Interviewer: The target is the SCP domain-containing protein from Necator americanus: MLVLLILCHLSTTSLSEEYYDVHYCDIMGYLDSKIKKPLQKAIKARVNATLLSYDCFLEDAAGADFINSKQHLSWDSIRPPVLRDAEEQRYEEVAGGVPLFYADDTVILEFVERAAKEWEEYLKTLKLTHYYGCNYDNRMKDGTYKDILVCLFSK

The starting nanobody, numbered sequentially like the target, is: EVQLVESGGGLVQPGGSLRLSCAASGRTFRTFFIGWFRQAPGQEREFVALIYLRRGILDYSDSAKGRFTISRDNAKNTVYLQMNSLKPEDTGVYFCAALSNDPGWTLYWGQGTQVTVSS

In silico complex, binder last:
């Protein structure tokens, strides 16, 4: 559907944010669709209520966690107050230096399922009106390469 | 490969006003935010104000709220910081910063513009 999604009447902003579907994020977004699609499925399978909406702004904000380490500012020091209530879920595992979006779909699916399983108790706590967005990086951390997945959840 | 050029700094008396400009160029279409940070001598850079480009959300530090206004001219690809009711503690070098994924998540900085508030 290219038409704007109809959102709850509680907020005009909520209507606009539901139009930020996967297609729009993929054009301007930073999370590869090979990871995003199975991740959304894995998360949705574990949420008690089925109305968790993906948000491209939270995807971008999750990506900010990967700011180049040569800069003196951390995400925490520049995290804006508008995101102060966002809750972070993070999954890290030892990896090679090659990003997952070059891997077979099965490897990618297993990775996102491990992350979603680790977050399962948290995901069961989410209410109907939550929004979320995620990002991924493969980077050197503590002497080894890591695959790092970060999701931000907001009311 | 985002380039940022600040202008508008200067010397002003307490209570005065200044308007800073940040012209952005290069590969700006994947930019998450553009905003302002400042650095006093011997201090670390501190957040002043940001604009999130995708949804136009504005954010301010506690010290900036009510006195400073961030805005954008999309046609000129320029971000402004209107600073009113300036105080001596606002003195410092003001840096424009942009966070973009190009390639990878990179925080780009301008050269800085000096703001001095003294009688």
């Amino acid at each position: 559907m290219l038409v704007l999604l109809i959102l709850c009447h509680l907020s005009t902003t909520s209507l606009s944010e539901e139009y930020y579907d996967v297609h729009y994020c993929d054009i301007m977004g930073y999370l590869d669709s090979k990871i995003k699609k199975p991740l959304q499925k894995a998360i949705k399978a574990r949420v008690n209520a089925t109305l968790l909406s993906y948000d491209c702004f939270l995807e971008d904000a999750a990506g900010a966690d990967f700011i180049n380490s040569k800069q003196h500012l951390s995400w925490d020091s520049i995290r804006p107050p508008v995101l102060r209530d966002a809750e972070e879920q993070r999954y890290e595992e030892v990896a090679g230096g090659v990003p997952l979006f070059y891997a077979d779909d099965t490897v990618i699916l297993e990775f996102v399922e491990r992350a979603a399983k680790e977050w399962e108790e948290y995901l069961k706590t989410l209410k109907l009106t939550h929004y979320y967005g995620c990002n991924y990086d493969n980077r050197m951390k503590d002497g080894t390469y890591k695959d790092i997945l970060v999701c931000l959840f907001s009311k | 490969e985002v380039q940022l050029v600040e202008s508008g700094g200067g010397l002003v008396q307490p209570g005065g006003s200044l308007r800073l400009s940040c012209a952005a160029s290069g590969r700006t279409f994947r930019t998450f935010f553009i905003g302002w940070f400042r650095q006093a001598p011997g201090q670390e850079r501190e957040f002043v104000a940001l604009i999130y480009l995708r949804r136009g959300i504005l954010d301010y530090s506690d010290s900036a709220k009510g006195r400073f206004t961030i805005s954008r001219d999309n046609a000129k690809n320029t971000v402004y910081l209107q600073m009113n009711s300036l105080k001596p503690e606002d003195t410092g070098v003001y840096f424009c910063a942009a966070l973009s994924n190009d390639p990878g998540w990179t925080l780009y900085w301008g050269q800085g513009t000096q703001v001095t508030v003294s009688s």

Designer: All structures and binding effects here are computed predictions, not measurements.

Interviewer: Does changing the binder's Phe33 to Trp strengthen its hold?

Designer: No, predicted binding weakens. Phe33, in CDR1, rests against target Ile78, and the larger ring may not fit there. The variant has no reliable pose, so Phe33 stays.

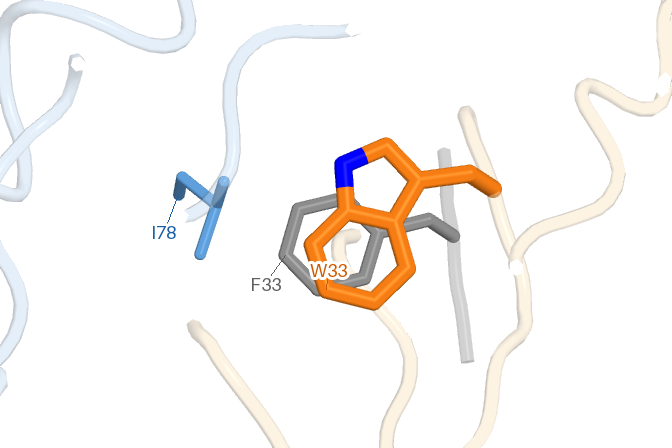
Phe33 to Trp beside target Ile78, with the old side chain gray, the new one orange and target residues blue. Throughout, dashed lines are the polar contacts of just the one model drawn; some don't hold up in repeat predictions, and the text doesn't count them.

Interviewer: Do Arg30 to Asn, Leu53 to Pro, Asn101 to Arg and Pro103 to Phe together raise, lower or preserve binding?

Designer: They roughly preserve predicted binding. The pose shifts, and CDR1's residue 30 trades target Tyr30 for Met28. In CDR3, Arg101 adds a salt bridge to target Asp60, and Phe103 grazes Asn68. CDR2's residue 53 still has no steady contact. Gains and losses may cancel, and the starting sequence remains the working design.

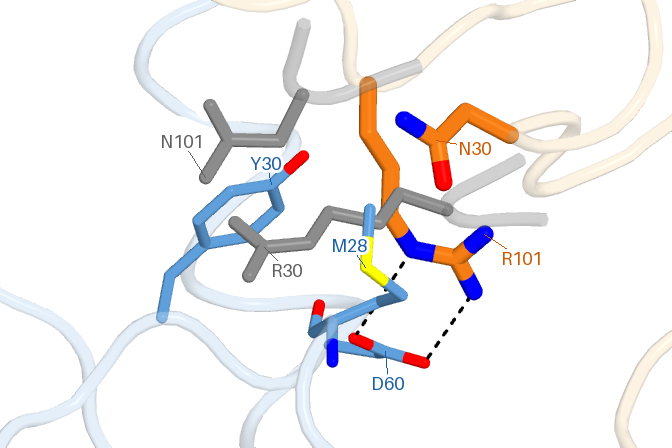
Asn101 to Arg and Arg30 to Asn, with target Met28, Tyr30 and Asp60.

Interviewer: How would you classify Phe29 to Leu, Tyr52 to Ile and Ile57 to Val together?

Designer: As affinity-reducing in the prediction, with no dependable pose. CDR1's Phe29 only brushes target Met28, but CDR2's Tyr52 and Ile57 both cover target Phe57. Shrinking them plausibly strips away hydrophobic contact, so the set is dropped.

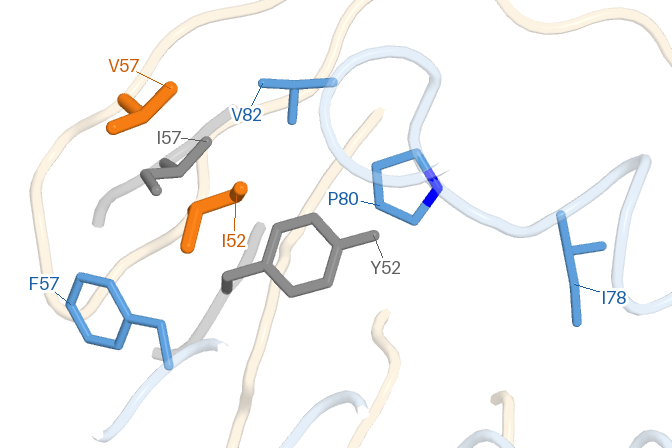
Tyr52 to Ile and Ile57 to Val, near target Phe57 and Pro80.

Interviewer: Is a variant with Arg30 to Lys, Thr31 to His, Arg55 to Tyr and Gly104 to Arg worse than the working design?

Designer: No, it is predicted to be better, in a shifted pose. CDR2's residue 55 gives up a salt bridge to target Asp55, but as tyrosine it lies against target Cys56 and Phe57 and hydrogen-bonds to Asp60 and the Cys56 backbone. CDR3's Arg104 reaches the target's Gly29 backbone, while CDR1's residues 30 and 31 lose touch with target Tyr30. All four carry forward, with the credit undivided.

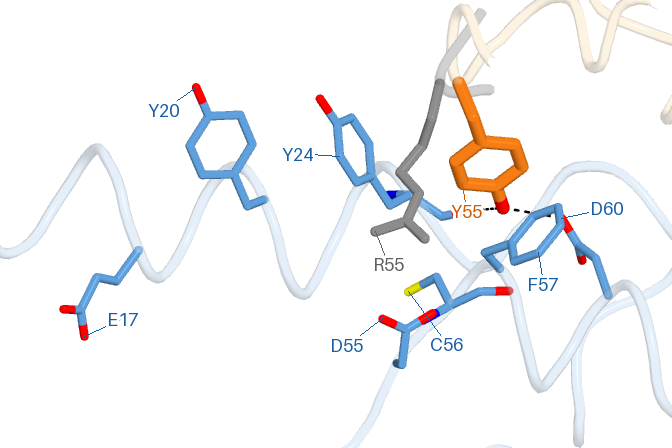
Arg55 to Tyr, with target Asp55, Cys56, Phe57 and Asp60.

Interviewer: Suppose we change Trp105 to Leu. What happens?

Designer: Predicted binding weakens sharply, and no credible pose emerges. This CDR3 tryptophan spans target Met28, Gly63, Ala64 and Phe66, probably more surface than leucine can reach. Trp105 stays.

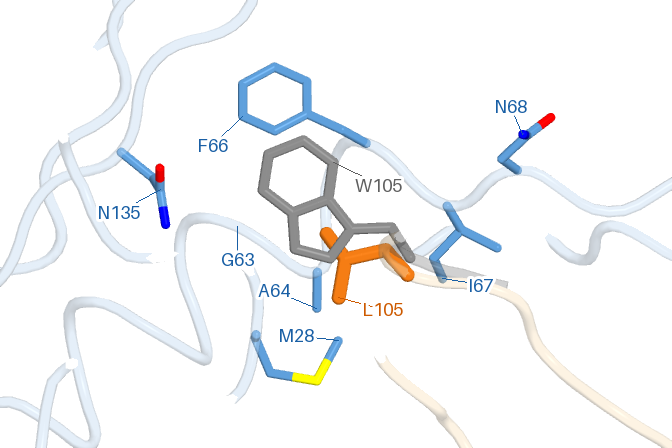
Trp105 to Leu, overlaid on the working design's pose, near target Met28, Gly63, Ala64 and Phe66.

Interviewer: Does Asp59 to Val strengthen the hold?

Designer: Yes, predicted binding improves. In CDR2, Asp59 touches target Pro81 and Val82, hydrogen-bonding to the latter's backbone. With the pose shifted, valine sits against target Ile78, Arg79 and Pro80, a largely nonpolar surface that likely suits it better than a charge. The binder's Lys30 also gains a salt bridge to target Asp26. Val59 is kept.

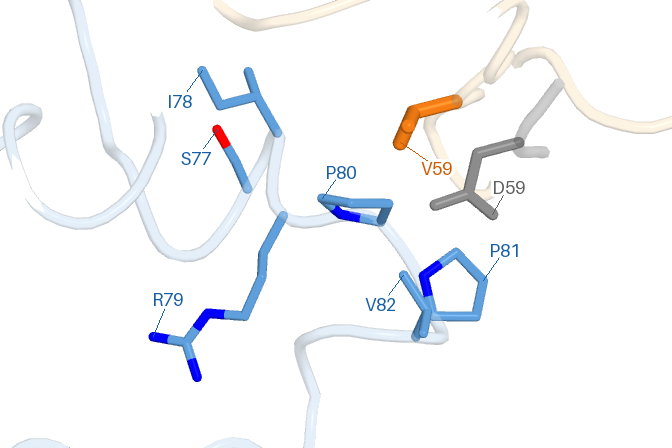
Asp59 to Val, along target Ser77 through Val82.

Interviewer: Do Phe33 to Tyr, Leu99 to Met and Asn101 to Asp raise, lower or preserve binding?

Designer: They lower predicted binding greatly, leaving the pose uncertain. Phe33 meets target Leu73 and Ile78, CDR3's Leu99 meets Met28 and Ile67, and Asn101 hydrogen-bonds to the target's Ile27 backbone. A hydroxyl among hydrophobic residues could be costly, as could an acid near target Asp26. None is retained.

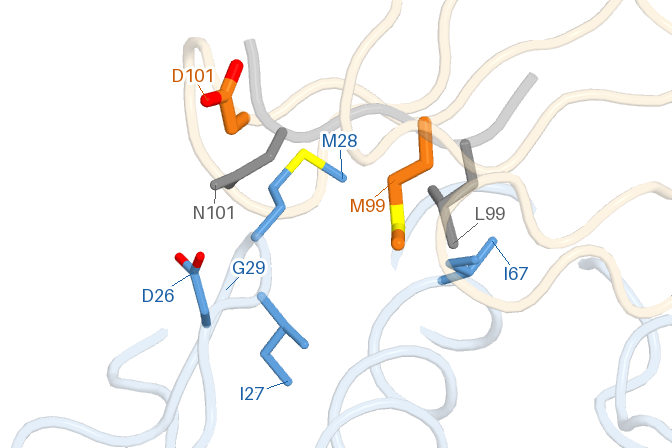
Asn101 to Asp and Leu99 to Met, near target Asp26, Ile27, Met28 and Ile67.

Interviewer: How would you classify Arg104 to Met?

Designer: As affinity-reducing, by prediction. Arginine touches target Gly29 and makes a backbone hydrogen bond to Asn68, whereas methionine merely skims target Asp137. The binder's Lys30 and Arg54 also lose their salt bridges to target Asp26. Arg104 may help position the neighbouring loops, and it stays.

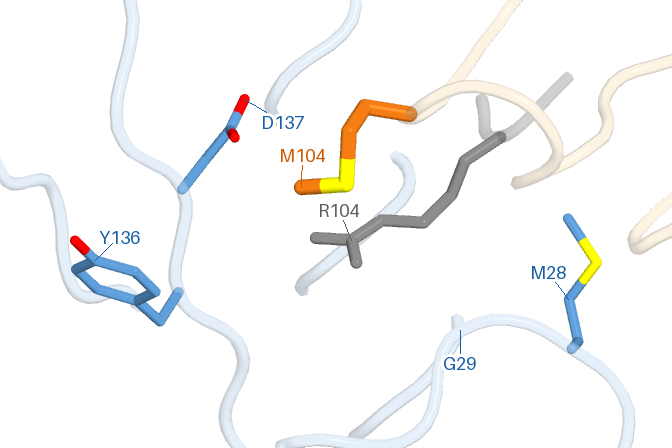
Arg104 to Met, near target Gly29 and Asp137.

Interviewer: Is a variant with Phe32 to Asn, Val59 to Ser, Leu99 to Asn and Ser100 to Gly worse?

Designer: Yes, far worse in the prediction, without a trustworthy pose. CDR1's Phe32 covers target Met28, Phe57, Asp60 and Ala61, while CDR3's Ser100 hardly contacts anything. Turning Phe32, Val59 and Leu99 polar together probably removes too much hydrophobic surface. The working design stands.

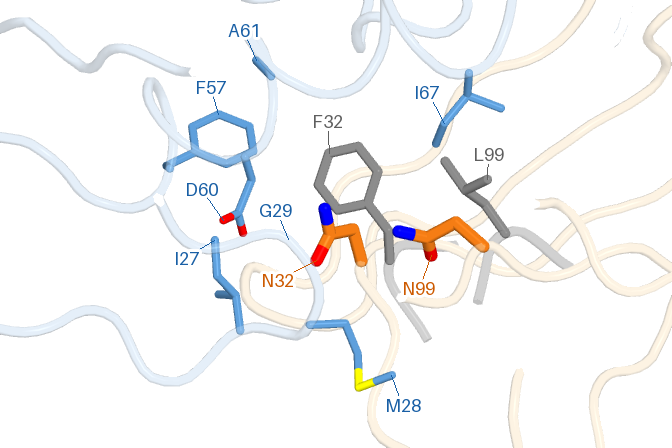
Phe32 to Asn and Leu99 to Asn, near target Met28, Phe57 and Ile67.

Interviewer: Suppose we introduce Leu99 to Tyr. What follows?

Designer: Binding is expected to weaken. Tyrosine keeps target Ile67 but loses Met28, and the binder's nearby Asn101 lets go of target Ile27. The ring may push CDR3 out of place, so Leu99 remains.

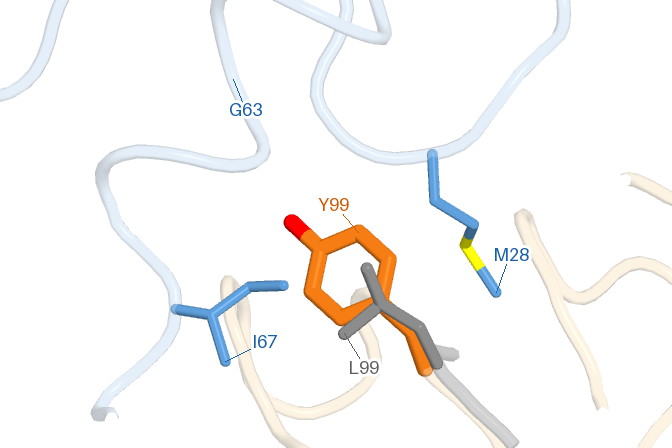
Leu99 to Tyr, with target Met28, Gly63 and Ile67.

Interviewer: Do Arg54 to Lys, Arg104 to Ser and Trp105 to Arg strengthen the hold?

Designer: No, predicted binding gets weaker. CDR2's residue 54 loses target Asp26 and Ile27, and residue 104 loses target Gly29. Arg105 still reaches target Phe66 and adds Tyr30 and a hydrogen bond to Asn135, perhaps because it is longer than leucine. That apparently does not offset the losses, and the set is discarded.

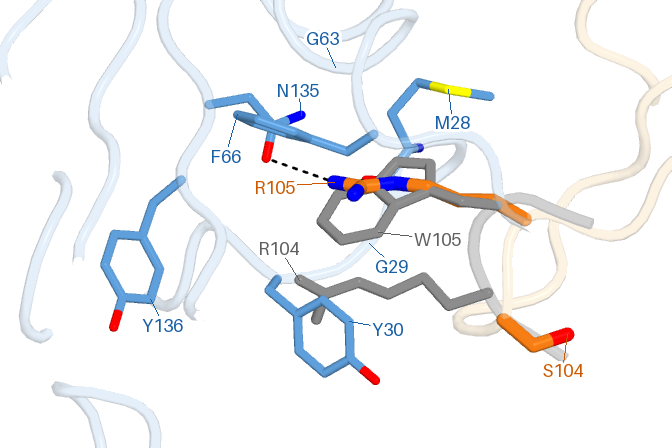
Trp105 to Arg and Arg104 to Ser, near target Gly29, Tyr30, Phe66 and Asn135.

Interviewer: Do Phe32 to Ile, Asn101 to Lys and Asp102 to Gly raise, lower or preserve binding?

Designer: They raise predicted binding and shift the pose. Residue 32 keeps target Asp60 but exchanges Met28, Phe57 and Ala61 for Tyr30 and Gly63. Residue 101 leaves target Ile27 and Met28 for a salt bridge to Asp137. CDR3's residue 102 has no steady contact either way, though losing an acid may help near this acidic surface. All three join the working design, their separate contributions unknown.

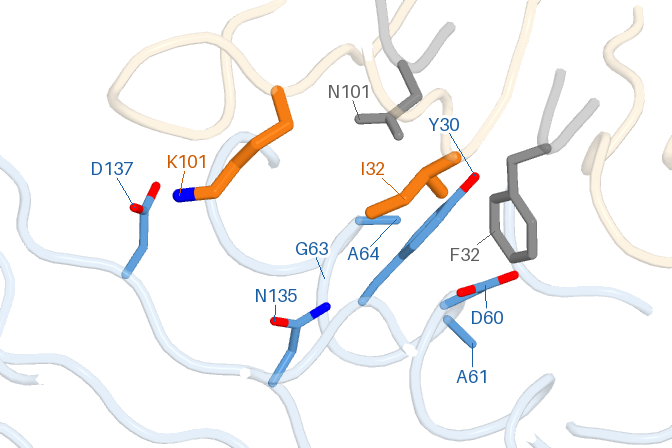
Phe32 to Ile and Asn101 to Lys, with target Tyr30, Asp60, Gly63 and Asp137.

Interviewer: How would you classify Arg54 to Ser?

Designer: As strongly affinity-reducing in the prediction. Arg54 now forms salt bridges with target Glu59 and Asp60 and lies against Tyr30 and Cys56. Serine manages hydrogen bonds to target Asp60 and the Met28 backbone, but the salt bridges vanish and the pose moves. Reach and charge both seem to matter, so Arg54 stays.

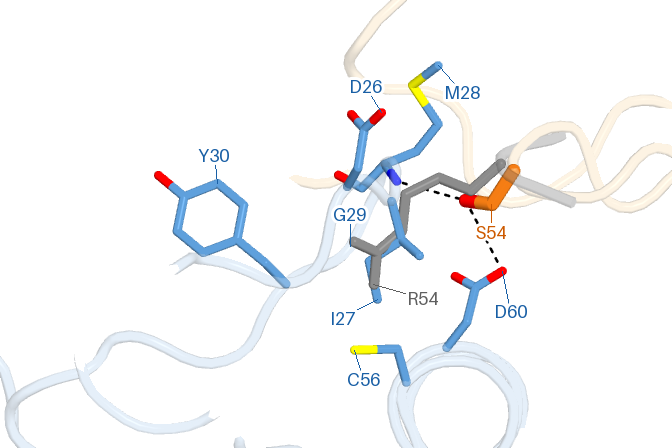
Arg54 to Ser, near target Met28, Tyr30, Cys56 and Asp60.

Interviewer: Is a variant with Phe33 to Ile, Tyr52 to Phe, Ile57 to Leu and Leu107 to Glu worse?

Designer: Yes, it is predicted to be much worse, with no reliable pose. Phenylalanine cannot make Tyr52's hydrogen bond to the target's Ile78 backbone, and glutamate brings a charge where CDR3's Leu107 meets target Ile67. Reshaping residues 33 and 57 could also disturb the fit against target Ile78 and Phe57. The blame cannot be apportioned, and none is kept.

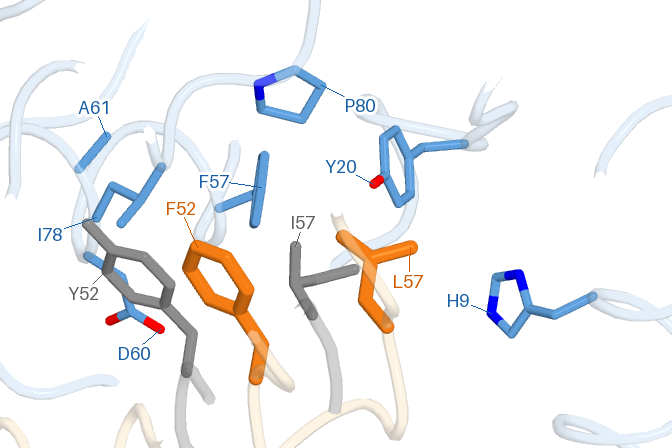
Tyr52 to Phe and Ile57 to Leu, near target Phe57, Ile78 and Pro80.

Interviewer: Suppose we change Leu53 to Trp. What then?

Designer: Binding is expected to improve, and Trp53 carries forward. Neither side chain at this CDR2 position has steady target contact, so direct contacts do not explain it. The effect may be indirect, since the binder's Ile32 gains contact with target Ala64, and Trp105 a hydrogen bond to target Asn135.

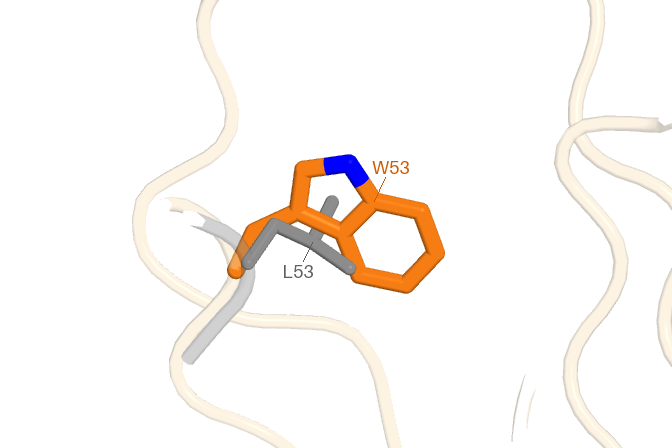
Leu53 to Trp, with no target residue close enough to be drawn.

Interviewer: Does Ile32 to Val strengthen the hold?

Designer: No, predicted binding falls steeply. Valine still touches target Gly63 and Ala64 but loses Tyr30. Isoleucine's extra carbon seems necessary to bridge that gap, so Ile32 stays.

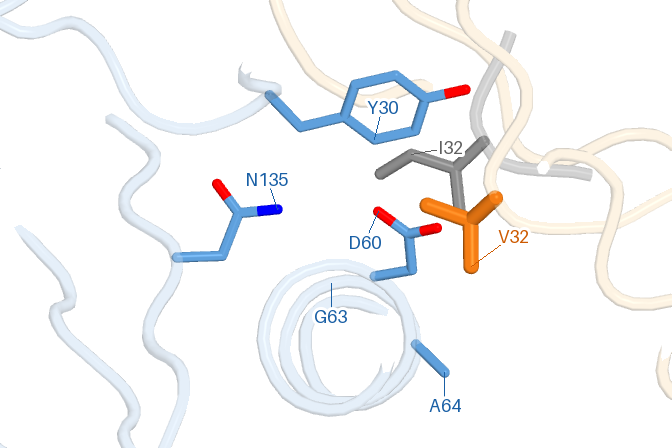
Ile32 to Val, with target Tyr30, Gly63 and Ala64.

Interviewer: Do Lys30 to His, Tyr52 to Arg, Val59 to Ile and Leu99 to Met raise, lower or preserve binding?

Designer: They lower predicted binding greatly, and no convincing pose remains. Lys30 lies along target Met28 and Tyr30, Val59 along Ile78 to Pro80, and Leu99 against Ala64 and Ile67. Putting a charge where Tyr52 meets target Phe57, Ala64 and Pro80 is a plausible cause, though it is not isolated. The set is dropped.

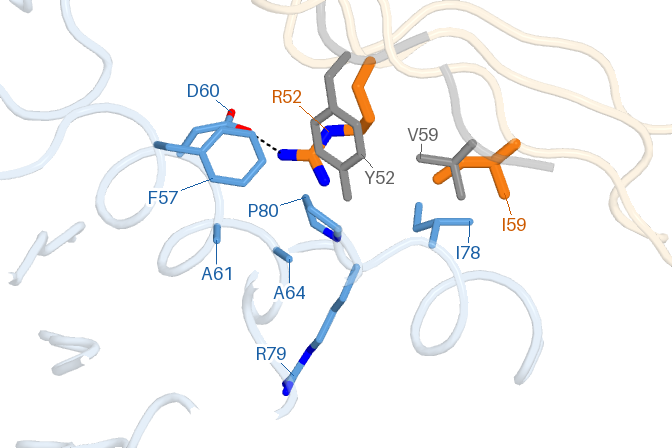
Tyr52 to Arg and Val59 to Ile, near target Phe57, Ala64, Ile78 and Pro80.

Interviewer: Which design is best overall?

Designer: The working design that gains Trp53, which also carries Lys30, His31, Ile32, Tyr55, Val59, Lys101, Gly102 and Arg104. It is predicted to bind far better than the start, with a confidently modelled interface.

Its sequence is: EVQLVESGGGLVQPGGSLRLSCAASGRTFKHIFIGWFRQAPGQEREFVALIYWRYGILVYSDSAKGRFTISRDNAKNTVYLQMNSLKPEDTGVYFCAALSKGPRWTLYWGQGTQVTVSS

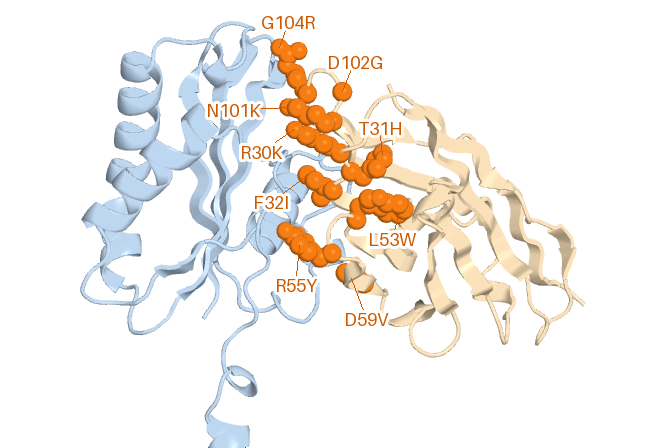
The final complex, with the target pale blue, the binder pale orange and side chains that differ from the start as orange spheres.

Interviewer: What does this target want from a binder?

Designer: The predictions favor well-fitted hydrophobic side chains with positive charges alongside. The binder's Phe33, Tyr52, Tyr55, Ile57 and Val59 cover the patch formed by target Phe57, Ile78 and Pro80, with the tyrosines adding backbone hydrogen bonds. Ile32 bridges target Tyr30 and Ala64, Leu99 meets Ile67, and the broad Trp105 reaches Tyr30 and Phe66. Arg54 pairs with target Asp26, Glu59 and Asp60, while Lys101 and Arg104 engage the Asp137 region. Trp53 is favored without a clear contact.

The predictions argue against valine at binder position 32, leucine at 105, larger rings at 33 or 99, and removing the arginines at 54 or 104. Changes to Tyr52 also fare poorly, though they only appear alongside other substitutions.